# Covering an aromatic, charge-edged site on a Chloroflexota hydrolase

What does this site ask of a binder? It sets exposed aromatic rings and a proline-containing loop beside acids and bases. A binder has to cover the greasy surfaces without stranding polar groups, and place its charges where they meet opposites. The target is a hydrolase from Chloroflexota, and the binder is a small three-helix protein.

The structures here are computed, and so are the verdicts on binding, which rest on how the modelled interfaces rate; nothing is measured.

Target sequence: MNIFFDVDYTILGADGSMRPDTEETFQKLIADGHVVYVWSGVGIRRAEVRRLGLESYVSDIFQKPIEDYEQGLATWGVTTRPDFVIDDHPEIVRNFGGFVCSPYYWRNANDTEMQQIYRVIADVVATGGSEHDAYRSGT
Starting binder sequence: SRERMIELFEILSEVADRLKSPKKIDRLIEKFNKALDKLRKALLKGKISEAEFDRKLDELFDKFEEIIEEEIAAE

At the start, the binder's helix 1 lays M5, I6, F9 and L12 over the target's Y9, A14, Y105 and W106. Helix 2 brings F32 and L36 to Y105, R40 to C101, and L44 to V100, D133 and A134. On helix 3, E50 pairs with the target's R94. Each mutant below is compared with the current lead, which at first is this starting design.

## The V100 to W106 loop, with D133 and A134

Problem: Does L44D, near the end of the binder's helix 2, improve binding to the target?

Solution: No, it is predicted to make binding worse, and the starting design remains the current lead. L44 packs against the target's V100, D133 and A134. The mutant has no reliably modelled placement, so its new contacts are unknown. A likely reason is that a charged side chain replaces a greasy one at a packed spot.

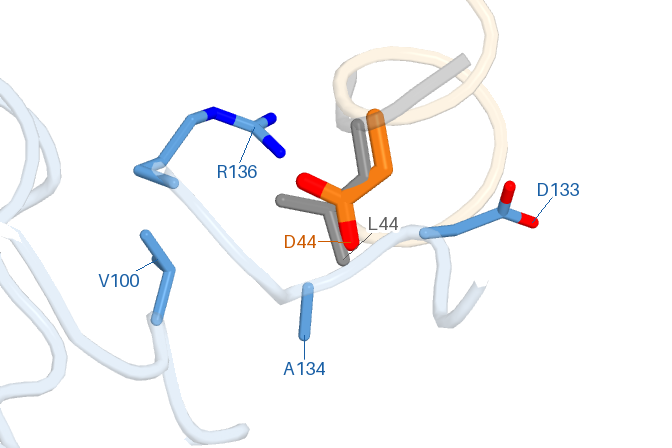
L44D laid onto the earlier design's pose, with the old side chain gray, the new one orange, and target residues V100, D133, A134 and R136 blue. Here and below, any dashes link polar atoms that lie close in one sampled model; a bond that most other predictions lack is treated as absent in the text.

Problem: Would you kindly tell me whether the L12R+F32L mutant, changed on helices 1 and 2, is a gain or a loss for binding, in your view?

Solution: Seemingly a loss, by prediction, so the current lead stands. In the lead, L12 packs on the target's W106 and F32 on its Y105. The model gives no dependable position for either replacement. Arginine brings charge to an aromatic contact and leucine removes a ring, so either mutation could plausibly contribute; the pair cannot be separated.

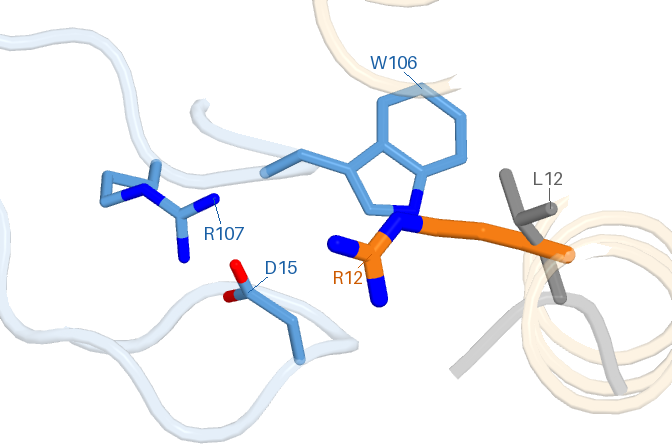
The L12R mutation, with target residues D15, W106 and R107.

Problem: Characterise the binding outcome of L44E.

Solution: Impaired binding, as predicted; the current lead is unchanged. The leucine's packing on the target's V100, D133 and A134 is again at stake, and again the mutant's pose is too uncertain to read. Glutamate is longer than aspartate but just as charged, so the loss of a nonpolar side chain remains the likely reason.

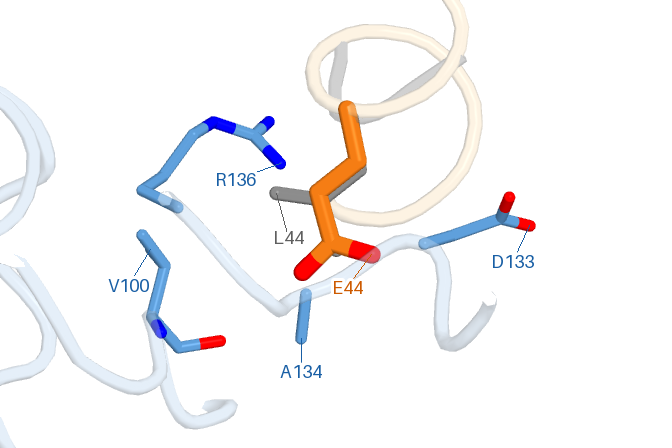
L44E laid onto the earlier design's pose, with target residues V100, D133, A134 and R136.

Problem: Does R40H, in the second half of helix 2, improve binding to the target?

Solution: Yes, by a large margin in the prediction, and R40H becomes the current lead. R40 hydrogen-bonds to the backbone of the target's C101. H40 keeps that bond and also packs on C101 and S102, perhaps because its compact ring can lie against the loop while staying polar. The binder's pose shifts too: M5 reaches the target's Y9, L8 reaches W106 and F9 reaches D15, while R2 loses its contacts with Y9, D88 and H89.

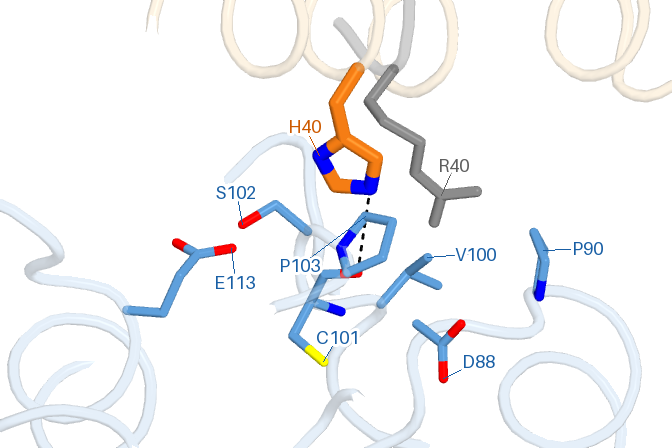
The R40H mutation, with target residues D88, P90, V100, C101, S102, P103 and E113.

Problem: Would you kindly tell me whether the L44H mutant is a gain or a loss for binding, in your view?

Solution: Seemingly a loss, and a large one by prediction; R40H stays the current lead. L44 still packs on the target's V100, D133 and A134, and the histidine has no trustworthy modelled position. Like the acids, histidine is more polar than leucine, which probably suits this packed spot poorly. The contacts do not show why the predicted drop is so large.

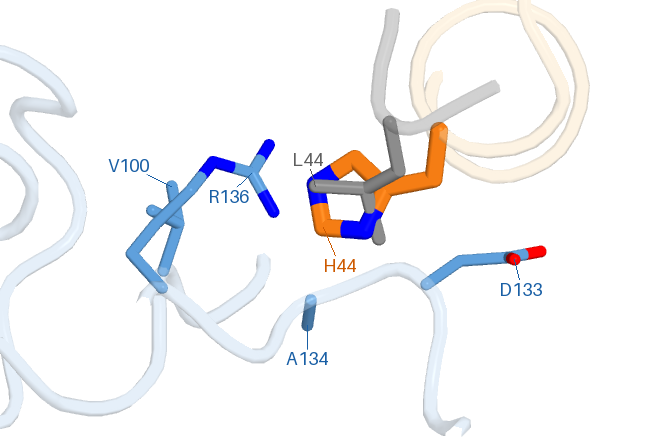
The L44H mutation, with target residues V100, D133, A134 and R136.

## From P90 and Y9 across to W106, R107 and N108

Problem: Characterise the binding outcome of L43W+D54Y, on helices 2 and 3.

Solution: Improved binding, as predicted, and this double mutant becomes the current lead. L43 only grazes the target's P90, whereas W43 packs on P90 and V100. D54 has no steady contact, and Y54 makes only slight ones with D88 and P90. The broad tryptophan ring offers more nonpolar surface, a plausible reason, though the mutations are not tested apart. Elsewhere, N33 gains a hydrogen bond to the backbone of R107, and K45 trades packing on D133 for a salt bridge with it. L44 lets go of V100, and E50 gives up P90 and sits near the like-charged E91.

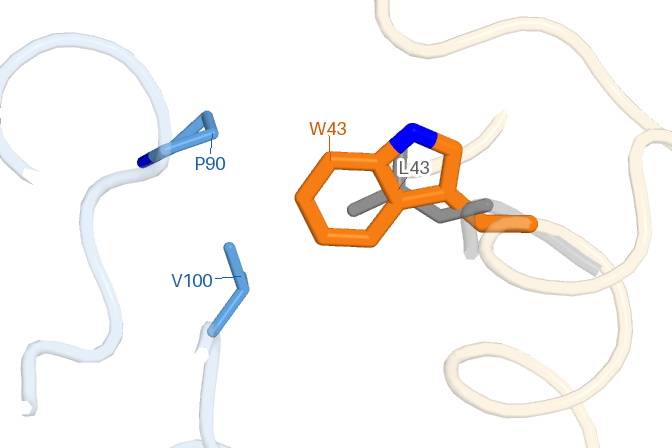
The L43W mutation, with target residues P90 and V100.

Problem: Does I6L+A16F, both on helix 1, improve binding to the target?

Solution: No, it's predicted to be roughly neutral, and the current lead is kept. I6 packs on the target's A14 and W106, while L6 only brushes its Y9. A16 touches nothing steadily, but F16 packs on W106, as M5 ceases to do. One greasy contact may simply be replacing another.

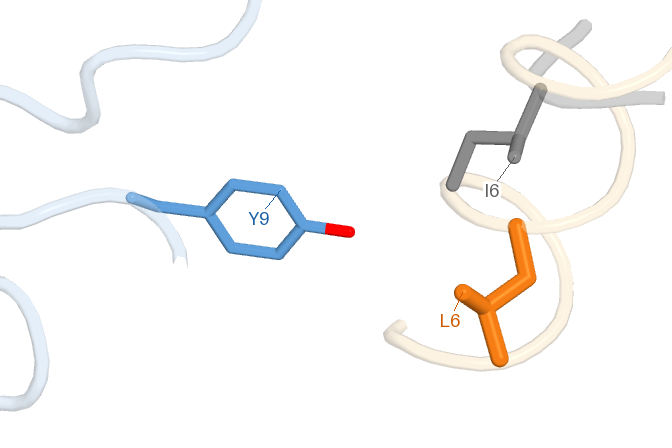
The I6L mutation, with the old binder laid onto the new pose, and target residue Y9.

Problem: Would you kindly tell me whether the N33D+F61P mutant, changed on helices 2 and 3, is a gain or a loss for binding, in your view?

Solution: Seemingly a loss, predicted to be large, so the current lead holds. N33 hydrogen-bonds to the backbone of the target's R107 and packs on N108; D33 keeps only a hydrogen bond to N108. F61 packs on Y105, but P61 has no steady contact. K45 also loses its salt bridge with D133, though L44 regains V100. Proline tends to disrupt helices, which may be part of the reason, but the mutations' shares are unknown.

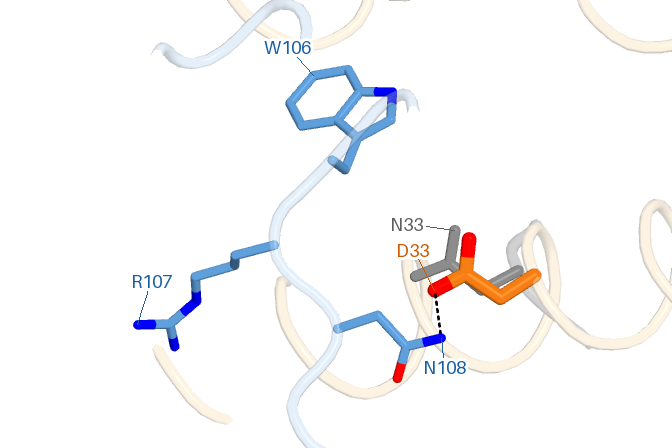
The N33D mutation, with target residues W106, R107 and N108.

Problem: Characterise the binding outcome of L44V+F61Y.

Solution: Strongly impaired binding, as predicted; the current lead remains. L44 packs on the target's D133 and A134, while V44 packs on V100 instead. F61 packs on Y105, but Y61 finds no steady partner. D26 loses its salt bridge with R107, F32 its packing on Y105, and N33 its bond to the R107 backbone. New contacts from H40 to D88 and P103, and from W43 to H89, do not rescue the prediction. Valine is smaller and tyrosine more polar than what they replace; either change could matter.

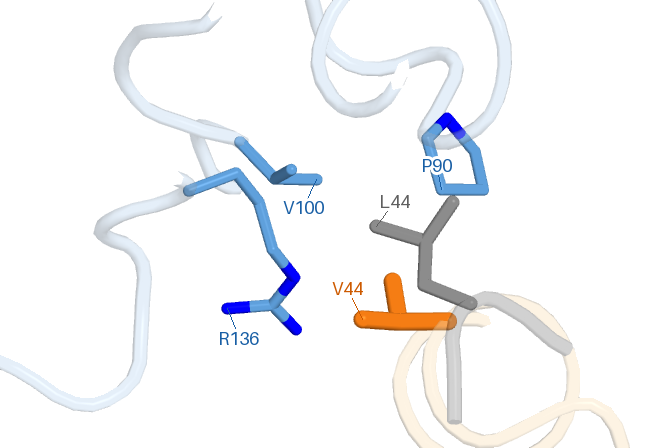
The L44V mutation, with the old binder laid onto the new pose, and target residues P90, V100 and R136.

## The D133 edge, the E91 and R94 pair, and the loop between

Problem: Does K45Y+E50D, at the end of helix 2 and on helix 3, improve binding to the target?

Solution: No, it is predicted to make binding worse, and the current lead is retained. K45 forms a salt bridge with the target's D133, which Y45 merely skims. D50 behaves like E50, pairing with R94 while sitting near the like-charged E91. H40 loses its contacts with C101, and F53 gains packing on P103. The missing positive charge at 45 is a likely contributor, though not an isolated one.

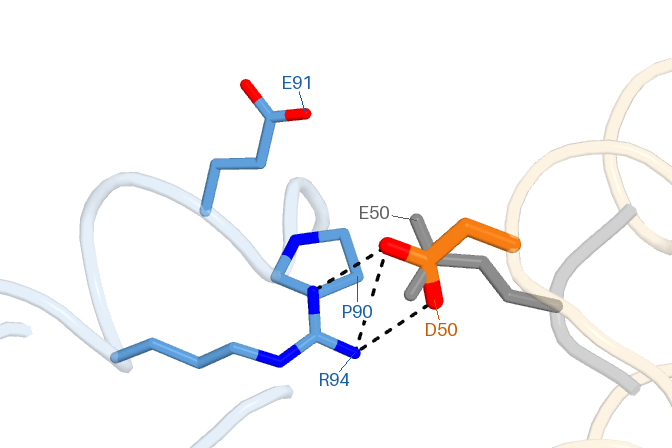
The E50D mutation, with target residues P90, E91 and R94.

Problem: Would you kindly tell me whether the L44V+Y54P mutant is a gain or a loss for binding, in your view?

Solution: Seemingly a loss, again predicted to be large, so the current lead is not replaced. V44 keeps the leucine's packing on the target's D133 and A134. P54 loses the faint contacts of Y54 with D88 and P90. H40's hydrogen bonding moves from the backbone of C101 to those of V100 and S102, and K45 loses its salt bridge with D133. Proline's poor fit within helices may contribute.

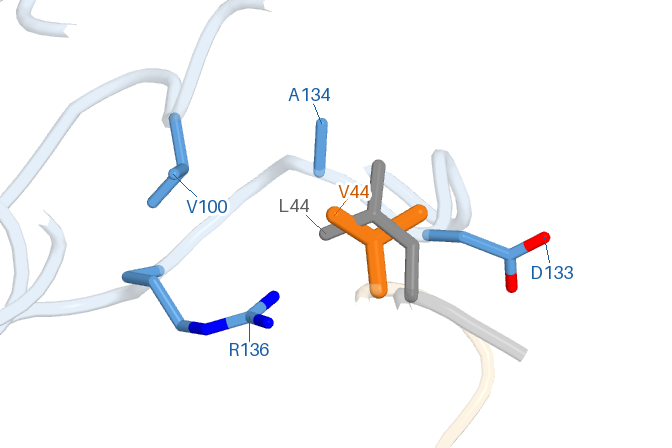
The L44V mutation, with target residues V100, D133, A134 and R136.

Problem: Characterise the binding outcome of F32W+L44F, both on helix 2.

Solution: Strongly impaired binding, as predicted, and the current lead persists. F32 packs on the target's Y105 and W106, and L44 on D133 and A134. Neither new side chain can be placed with confidence. Both are bulkier than the originals, so crowding is possible, but no contacts are available to confirm it.

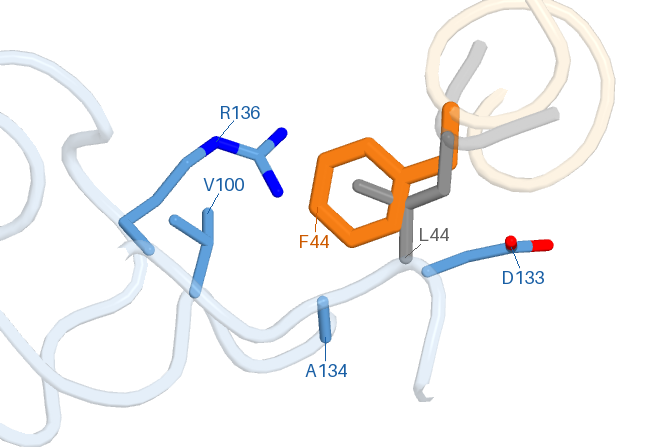
The L44F mutation, with target residues V100, D133, A134 and R136.

## The helix 1 face and its surroundings

Problem: Does F9Y+N33S, on helices 1 and 2, improve binding to the target?

Solution: No, it is predicted to make binding worse, leaving the current lead in place. The binder's Y9 keeps the phenylalanine's packing on the target's D15 and W106 and adds A14. S33, however, loses the hydrogen bond to the R107 backbone and has only a weak touch on N108. K45's salt bridge with D133 also goes. Serine's shorter side chain may explain part of the loss.

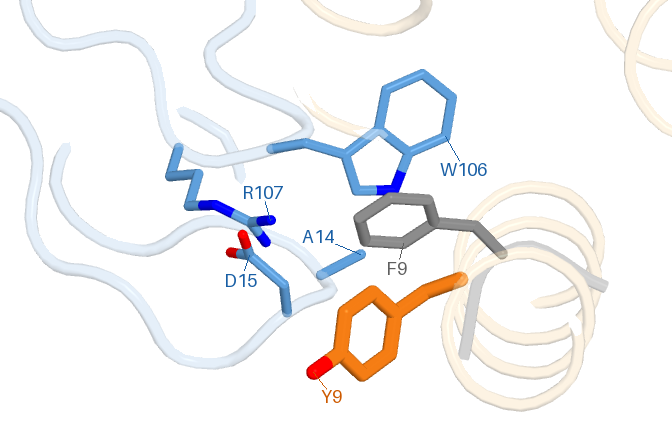
The F9Y mutation, with target residues A14, D15, W106 and R107.

Problem: Would you kindly tell me whether the F9A+A16F mutant, changed twice on helix 1, is a gain or a loss for binding, in your view?

Solution: Seemingly a gain, by prediction, and it becomes the current lead. F9 packs on the target's D15 and W106; the small A9 packs on Y105 instead. F16 packs on W106, where A16 has no steady contact, and M5 leaves W106. R2 gains salt bridges with D6 and D88, despite lying near the like-charged K64. Moving the aromatic ring along the helix may suit the site better, but the mutations are not separated.

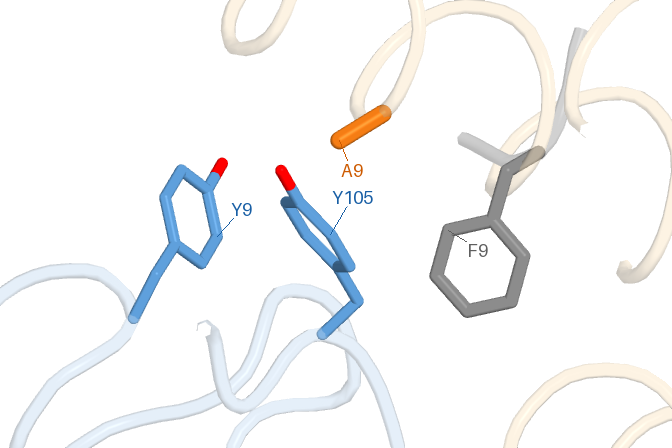
The F9A mutation, with the old binder laid onto the new pose, and target residues Y9 and Y105.

Problem: Characterise the binding outcome of I6L, this time alone.

Solution: Essentially unchanged binding, as predicted, so the current lead carries on. Both I6 and L6 pack on the target's Y9. The two side chains are alike in size and greasiness, which probably explains the tie.

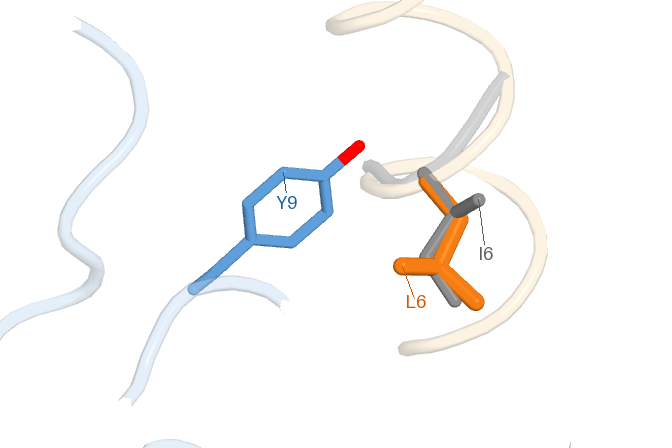
The I6L mutation, with target residue Y9.

Problem: Does E10Q+D37Q, on helices 1 and 2, improve binding to the target?

Solution: No, it is predicted to make binding much worse, and the current lead is undisturbed. Neither E10 nor D37 steadily touches the target. Q10 just meets A14, and Q37 gains a hydrogen bond to D111. M5 gains W106, while I6 and A9 gain A14, yet R2 loses its charge contacts with D6, K64 and D88. Losing those salt bridges may contribute, but the contacts do not fully explain so large a drop.

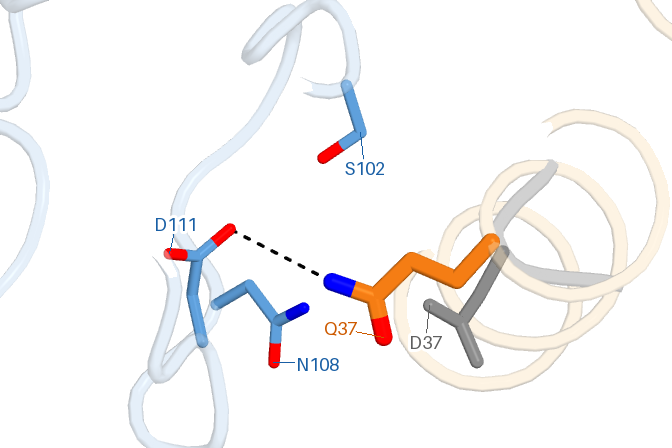
The D37Q mutation, with target residues S102, N108 and D111.

## The overall best design

The overall best is the lead carrying R40H, L43W, D54Y, F9A and A16F. It is predicted to be far better than the starting design, with a confidently modelled interface.

Final binder sequence: SRERMIELAEILSEVFDRLKSPKKIDRLIEKFNKALDKLHKAWLKGKISEAEFYRKLDELFDKFEEIIEEEIAAE

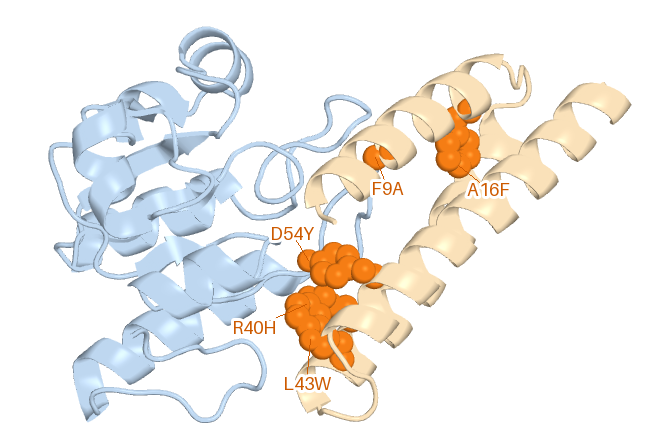
The whole final complex, with the target pale blue, the binder pale orange, and side chains that differ from the start shown as orange spheres.

## What this target wants from a binder

The predictions favor a greasy helix 1 face against the target's Y9, Y105 and W106. Position 6 accepts isoleucine or leucine. Alanine at 9 with phenylalanine at 16 is favored as a pair; A16F with I6L is neutral, so phenylalanine at 16 is not shown to help by itself.

On helix 2, histidine at 40 is the clearest gain, combining packing with a hydrogen bond at the C101 loop. Leucine is the best choice tried at 44: aspartate, glutamate and histidine each fail alone, while valine and phenylalanine fail only in company. Tryptophan at 43 looks useful over P90 and V100, though it arrives with tyrosine at 54.

Keep asparagine at 33 for the R107 backbone and N108, lysine at 45 for D133, and phenylalanine at 32 and 61 for the aromatic patch. Their replacements all do worse, but always alongside another mutation, so this advice is tentative. The same doubt covers keeping leucine at 12, and E10 and D37, whose value the contacts leave unclear.

Avoid polar side chains at 44, and be wary of proline in helix 3. Do not judge a mutant by its new contacts alone: several gain some and are still predicted to bind worse.